# Reshaping a nanobody interface against an Hpt domain

The target was an Hpt domain-containing protein from Pseudodesulfovibrio.

Target sequence: MTRDLFDDKQFLASIAYDDELAVELIDAFLEDAPRRVRDLDAALEAGRAETAAKLSHSLKGMCGVVRSDSLSRLALEMEYAGREGRLDALREKFVRFTDALDQVAGLMTAFKREH

Starting nanobody: QVQLQESGGGLVMTGGSLRLSCAVSGRTLSTSGVAWFRQAPGKEREFVSGMRLSTGSTYSADSVKDRFTISRDKTKNTVYLQMNSLKPEDTAVYYCAAGILFFELMEGRLGAGSYWGQGTQVTVSS

A model of the two together, with the target as the first chain:
């Protein structure tokens, strides 16, 4: 069973097919999500599980706005692992999150070219 | 922290070959990719070739994709750039870089979480 990385139809529907807003939201996501990822990596390096959980929660919200079920689910799992102090589990899920984010970024870049 | 050490540069004749090495050390668990960049005098640093570590997928700039090959040795934590059919325009300082997000690395975006080596000089003479 494969989760959707970026559901462009659902995303457009969620904002009433406003192409200008869609590009604006994608641009914000592609700028802001990497910042959160870098902060999360630093938190993991420092062993700060509570900080990592808060950053994961922020990523979950951002991924929901752009309708990435795969990223949102991974971010939720990372949040729970952080709340439980399970940094090794969080780091493992973080690797999967960054791989998925790379793929989502490619889909979003293609989306922007067509809209 | 992640540390990157390039080696293998030098002087080579047009048409020759070189293999660059990038030894990666430190905490690499969250690194999603490694890429090679180059910077010729007076020019902007440009992407040469990169590898997504999770899949082994590789990407190269059009100007080099039929002459340069990126590869890795997981057991030595080392990434290589095999450069064949070298031309004078390949003369540059070559840098390896590592990052948490491969798409940003390919675009040359550098922030916290991105790491660079000090570079190795490649000079291709006529």
């Amino acid at each position: 069973m494969t989760r959707d990385l970026f559901d462009d139809k659902q995303f457009l529907a969620s904002i009433a097919y406003d192409d200008e807003l869609a590009v604006e939201l994608i641009d914000a996501f592609l700028e802001d999500a990497p910042r959160r990822v870098r902060d999360l990596d630093a938190a993991l390096e420092a062993g700060r599980a509570e900080t990592a959980a808060k950053l994961s929660h922020s990523l979950k919200g951002m991924c929901g706005v752009v309708r990435s079920d795969s990223l949102s689910r991974l971010a939720l799992e990372m949040e729970y692992a952080g709340r439980e102090g399970r940094l090794d589990a969080l780091r493992e899920k973080f690797v999967r999150f960054t791989d998925a984010l790379d793929q989502v970024a490619g889909l979003m870049t293609a989306f922007k070219r067509e809209h | 922290q992640v540390q990157l050490q390039e080696s293998g540069g030098g002087l080579v004749m047009t048409g020759g070959s070189l293999r660059l090495s990038c030894a990666v050390s430190g905490r690499t668990l969250s690194t999603s990719g490694v890429a090679w960049f180059r910077q010729a005098p007076g020019k902007e640093r440009e992407f040469v070739s990169g590898m997504r570590l999770s899949t082994g997928s590789t990407y190269s700039a059009d100007s080099v994709k039929d002459r340069f090959t990126i590869s890795r040795d997981k057991t030595k934590n080392t990434v290589y750039l095999q450069m064949n059919s070298l031309k004078p325009e390949d003369t540059a300082v070559y840098y390896c870089a590592a990052g948490i997000l491969f798409f940003e690395l390919m675009e040359g975006r550098l922030g916290a979480g991105s790491y660079w080596g000090q570079g190795t000089q490649v000079t291709v003479s006529s």

All structures and binding effects here were computed rather than measured, and may be mistaken.

## The hydrophobic center

The first design combined S30->F and L101->A in the nanobody (numbered sequentially). In CDR1, S30 had hydrogen-bonded to target D41 and touched F94, while L101 in CDR3 had rested on the target's P34, V37, T98 and L101. The outcome was a binder likely looser than the starting design, which remained the incumbent, the best so far and the basis for further substitutions. No reliable pose emerged. Alanine may have left a hydrophobic patch uncovered, or phenylalanine may have crowded its neighbors.

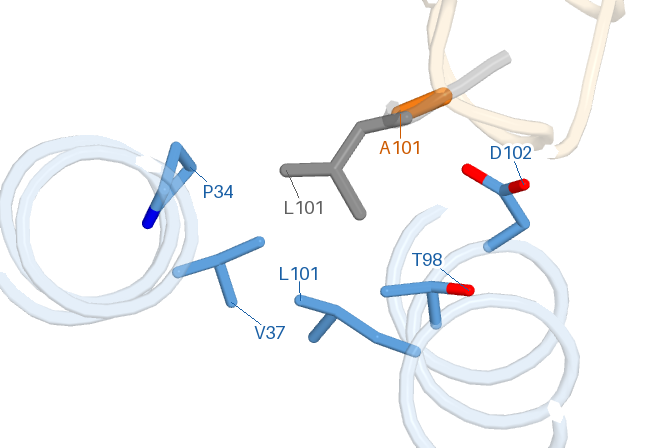
L101->A overlaid on the earlier pose, with the old side chain gray, the new one orange, and target P34, V37, T98 and L101 blue. In every panel, a dashed line is a polar contact in that particular model; a bond that most other predictions lack is treated as absent in the text.

Next came I100->S, at a CDR3 residue that had contacted target V37, R38, D41 and F94. Following this substitution, the nanobody was predicted to bind more weakly. Its placement became uncertain, probably because a small polar serine could not bury the surface that isoleucine had covered.

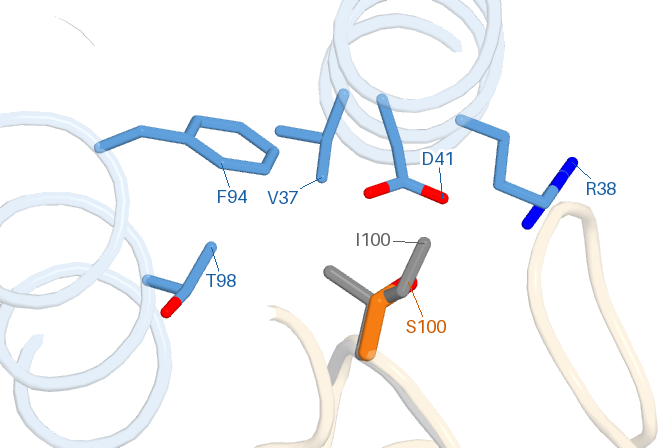
I100->S overlaid on the earlier pose, beside target V37, R38, D41 and F94.

## Backbone bonds and charged contacts

F102->R and A112->Y changed two residues whose backbones had hydrogen-bonded to target D102 and R38, respectively. Predicted binding by this variant trailed that of the incumbent. It could not be placed with confidence. Backbone bonds can survive a change of side chain, but the added charge or bulk may have disturbed the loop presenting them.

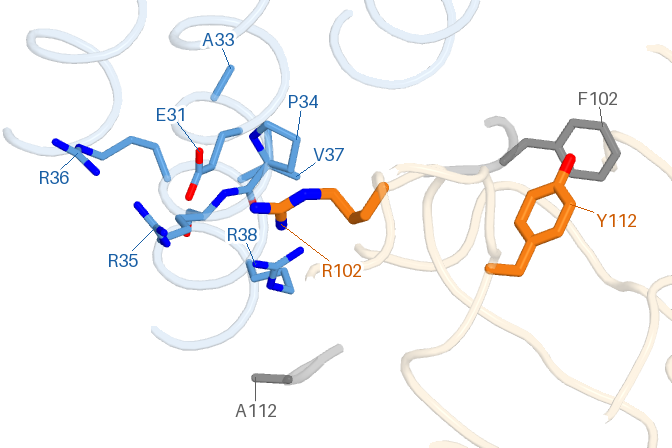
F102->R and A112->Y overlaid on the earlier pose, near target P34, R35 and R38.

R27->L and R52->D replaced arginines that had formed salt bridges with target E45 and D102, respectively. This form was expected to perform worse than the incumbent. No dependable pose was found, but neither replacement could pair with an acid, and the aspartate plausibly repelled target D102.

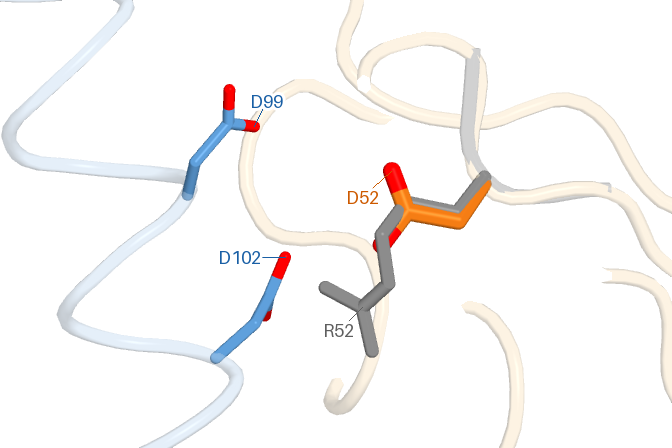
R52->D overlaid on the earlier pose, near target D99 and D102.

I100->R and A112->D put charges where the binder had covered target V37 and F94 and made a backbone bond to R38. The result was again a binder likely looser than the starting design. Its pose was unresolved, though burying arginine against nonpolar side chains would be a reasonable cause.

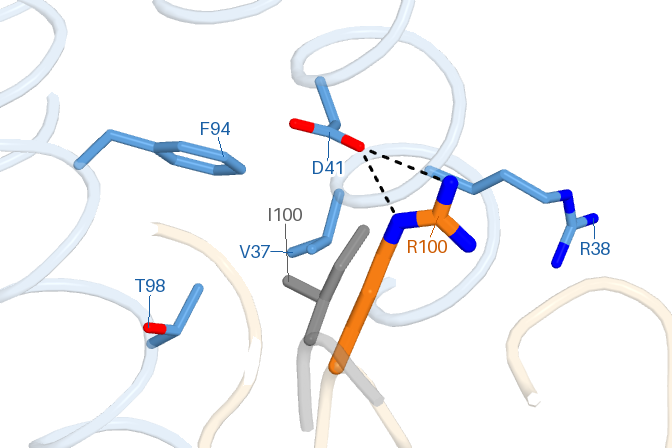
I100->R among target V37, R38, D41, F94 and T98.

## CDR1 and the flanks of CDR3

S32->Q and F103->Q came next. S32 had only grazed target D102, whereas F103 had lain against target D102 and A105 and bonded to D102 through its backbone. With both substitutions, the nanobody was predicted to bind more strongly, and it became the incumbent.

The pose shifted. Q32 hydrogen-bonded to target T98 and pressed against D102, while Q103 touched target T109. Some contacts disappeared, including the bond from S54 to target D99. The longer side chain at binder position 32 may have bridged a gap, although neither substitution was tested alone.

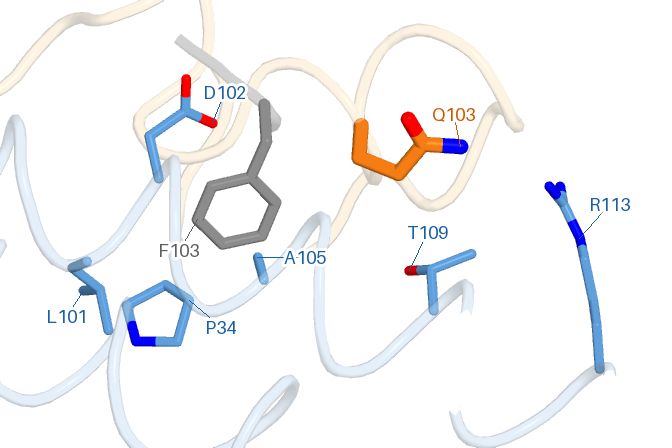
F103->Q near target D102, A105 and T109.

G111->S altered a CDR3 residue with no lasting target contact. Computed binding by this variant far surpassed that of the incumbent, and the serine was kept. It made no steady contact either, but the backbones of binder S30 and Q103 gained bonds to target D41 and D102, respectively, and Q103 reached target A105. Binder A112 lost its bond to target R38. Serine is less flexible than glycine, so it may have helped indirectly by steadying the loop.

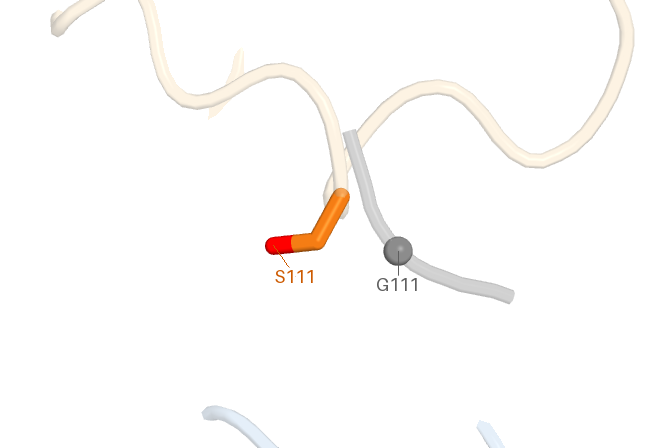
G111->S, with no target residue close enough to be drawn.

S30->H was paired with E104->T. S30 had bonded to target D41 through both side chain and backbone and touched F94, while E104 had leaned on target L30. This form was predicted to perform worse than the incumbent. H30 still touched target D41 and F94 but made neither bond, and T104 scarcely reached target L30. Either loss could have mattered.

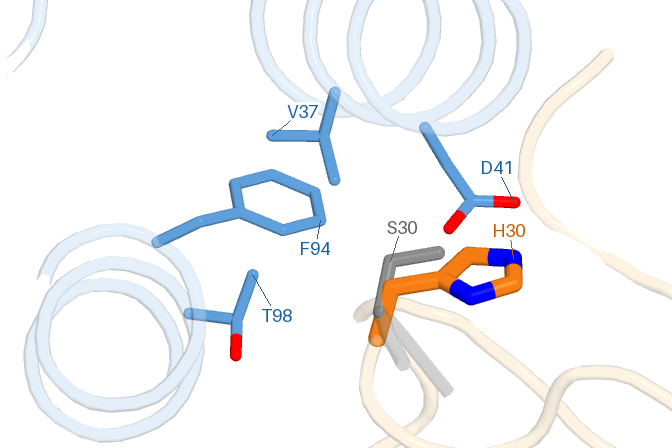
S30->H beside target V37, D41, F94 and T98.

## The acidic patch and its neighbors

R52->K and Q103->R both involved target D102, which R52 had held by a salt bridge and Q103 by a backbone bond. Q103 had also touched target A105 and G106. The outcome was a binder likely much looser than the incumbent. Yet K52 formed salt bridges with target D99 and D102, and R103 with D102. These apparently could not offset the lost packing at target A105 and G106, or the lost backbone bond from S30 to target D41. Charges must shed water to pair, so a new salt bridge need not be a net gain.

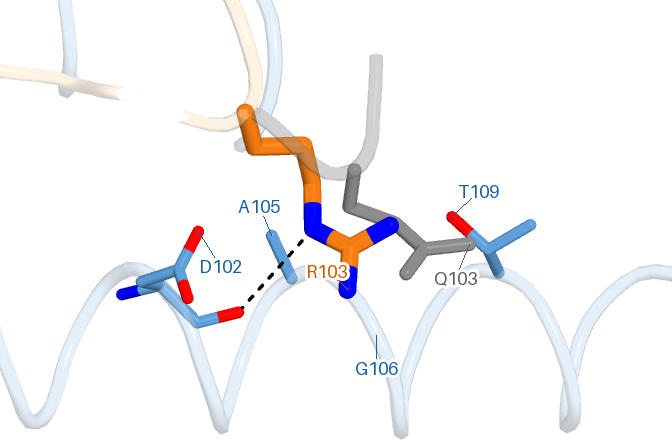
Q103->R near target D102, A105, G106 and T109.

Q103->R was then combined with S54->T, at a CDR2 serine that had only brushed target D99. Following these substitutions, modelled binding was far weaker. T54 made no lasting contact, R103 kept only its backbone bond, and Q32 no longer rested on target D102. The shared arginine was the natural suspect, perhaps suiting the small residues at target A105 and G106 poorly, but it was never tested alone.

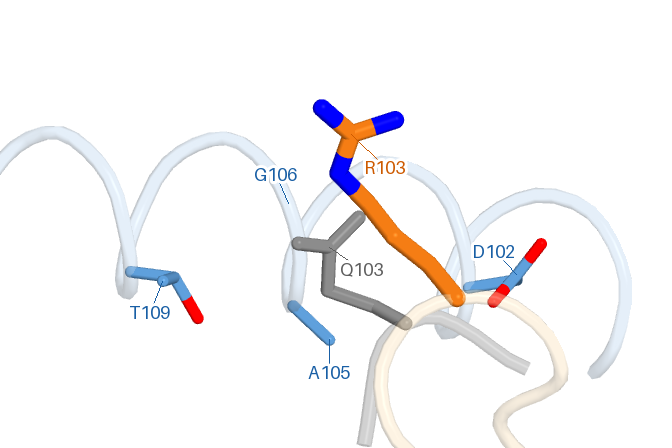
Q103->R in the design with S54->T, beside target D102, A105 and G106.

R27->Y and L101->F introduced two aromatic rings. R27 had engaged target D41 and E45, and binder L101 had contacted the target's P34, L101, D102 and A105. Predicted binding fell far behind that of the incumbent. Y27 had no stable contact. F101 reached target L30, but I100 lost touch with target R38, and Q103 lost its backbone bond to target D102. Removing the arginine's salt bridge, wedging in a larger ring, or both may have been responsible.

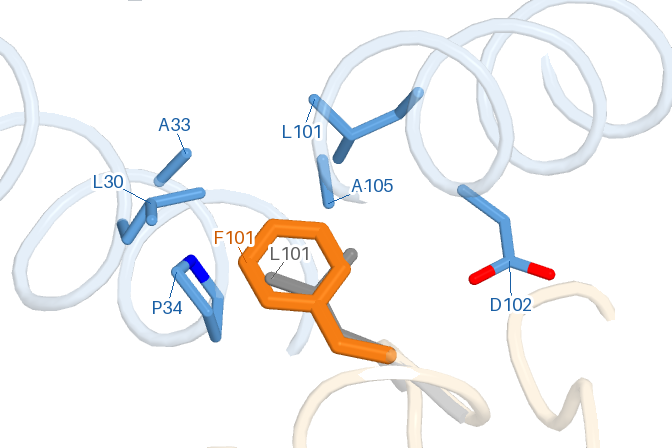
L101->F among target L30, P34, L101 and A105.

F102->L and G113->N followed. F102 had offered only a backbone bond to target D102, and G113 had no regular contact. This form was expected to perform better than the incumbent, and replaced it. L102 kept the bond, while N113 made no steady contact. In a shifted pose, L29 reached target V95 and R52 gained a hydrogen bond to target T98, although R27 lost its salt bridge to target D41. Any benefit seemed indirect, possibly again from replacing a flexible glycine.

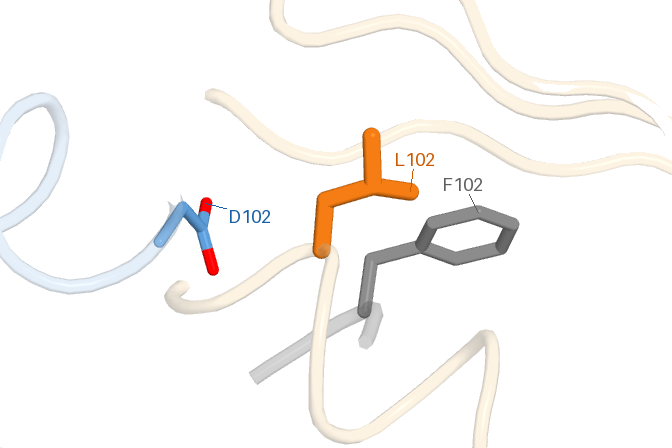
F102->L beside target D102.

S54->Y was tried with L101->F. S54 now hydrogen-bonded to target D99, and binder L101 sat against the target's P34, V37, T98, L101 and D102. The result was a binder likely far looser than the incumbent. F101 touched the same residues, while Y54 traded the bond for packing on target V95, R96 and D99, and R52 lost its bond to target T98. Tyrosine may have disrupted the CDR2 polar network, and phenylalanine may have fitted less comfortably than leucine.

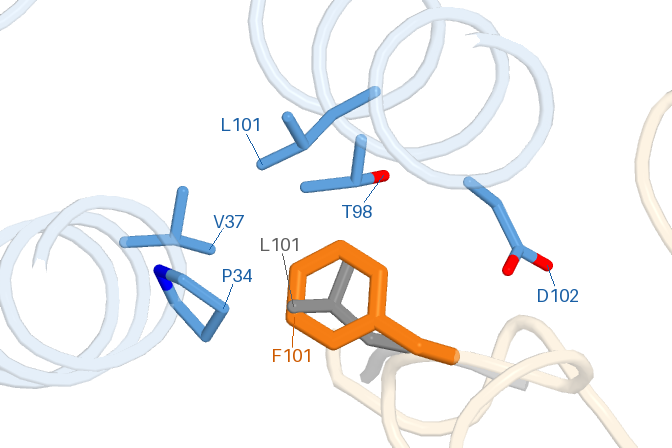
L101->F against target P34, V37, T98, L101 and D102.

R52->W and I100->L came together. R52 had bonded to target T98 and formed salt bridges with D99 and D102, while I100 had touched target D41 and T98. After these substitutions, the nanobody was predicted to bind far more weakly. No trustworthy pose emerged. Tryptophan could not supply the charge pairing, a likely cost, and leucine's different branching may have added to it.

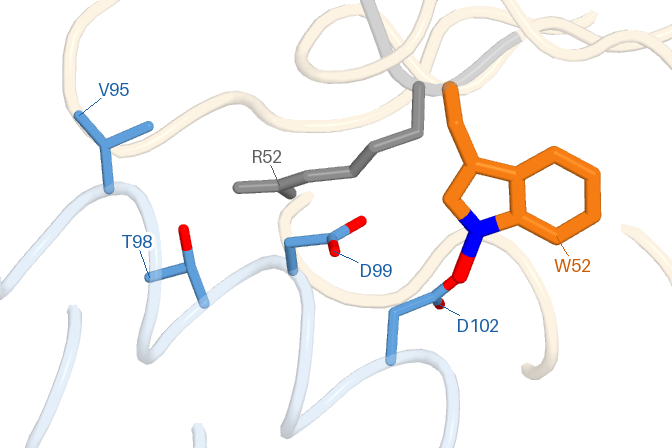
R52->W near target V95, T98, D99 and D102.

## The surface around target P34

Q103->F restored the original residue, alongside L110->F. Q103 had touched target D102 and A105, while L110 had no persistent contact. Predicted binding by this variant surpassed that of the incumbent, and both substitutions were kept. F103 preserved the backbone bond to target D102 and extended onto target L30 and P34. F110 made no steady contact, but S111 now touched target R38. The ring at 103 probably buried more nonpolar surface, suggesting that the earlier glutamine had been carried along by S32->Q, or that the shifted pose had changed what fitted there.

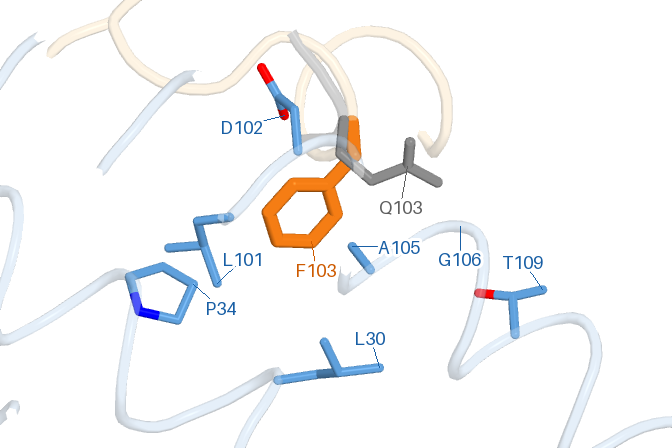
Q103->F beside target L30, P34, D102 and A105.

S30->N and L101->S changed a serine that by now only skimmed target D41 and a leucine seated on the target's P34, V37, T98 and L101. This form was predicted to perform far worse than the incumbent. It had no convincing pose. As with alanine earlier, the loss of leucine's hydrophobic bulk was a plausible cause, though both designs also changed S30.

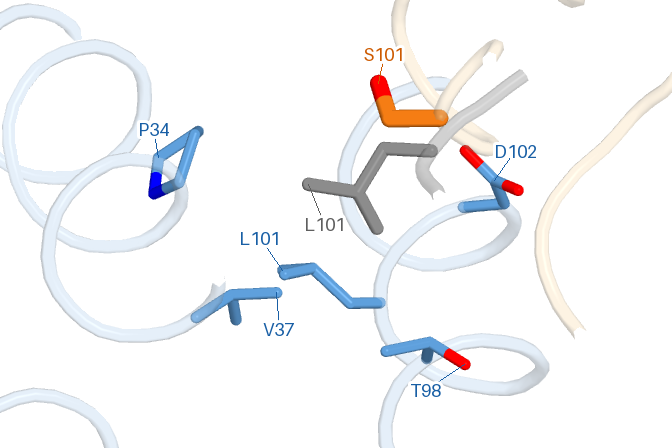
L101->S overlaid on the earlier pose, near target P34, V37, T98 and L101.

## The interface as a whole

The best design carried S32->Q, F102->L, L110->F, G111->S and G113->N, and was predicted to bind far more strongly than the starting nanobody.

Final sequence: QVQLQESGGGLVMTGGSLRLSCAVSGRTLSTQGVAWFRQAPGKEREFVSGMRLSTGSTYSADSVKDRFTISRDKTKNTVYLQMNSLKPEDTAVYYCAAGILLFELMEGRFSANSYWGQGTQVTVSS

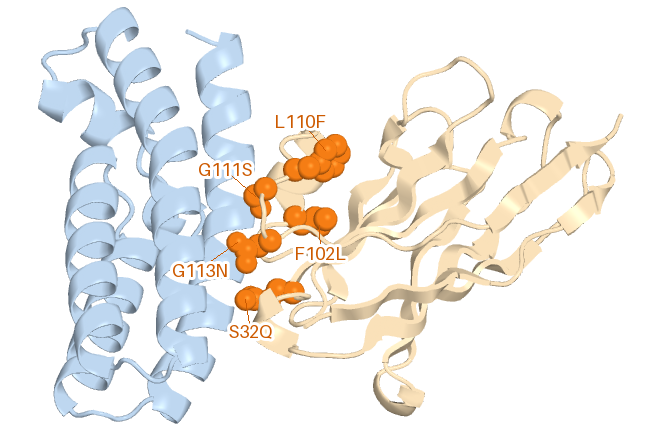
The final complex, with the target pale blue, the binder pale orange and the substituted side chains as orange spheres.

The predictions favored a hydrophobic CDR3 core: I100 against target F94 and T98, L101 against target P34, V37 and L101, and F103 spanning target L30, P34 and A105. Backbone bonds from binder positions 102 and 103 held target D102. Around this core, they favored arginine at 27 for target D41 and E45, arginine at 52 for target D99 and D102, glutamine at 32 for target T98, and small serines at 30 and 54. Serine in place of glycine at binder position 111 gave the only gain traced to a single substitution.

Designs fared worse in the predictions when they made binder position 100 polar, shrank or enlarged L101, replaced either arginine, or put arginine at 103. Most of those warnings came from paired substitutions, so they applied less firmly to any one residue.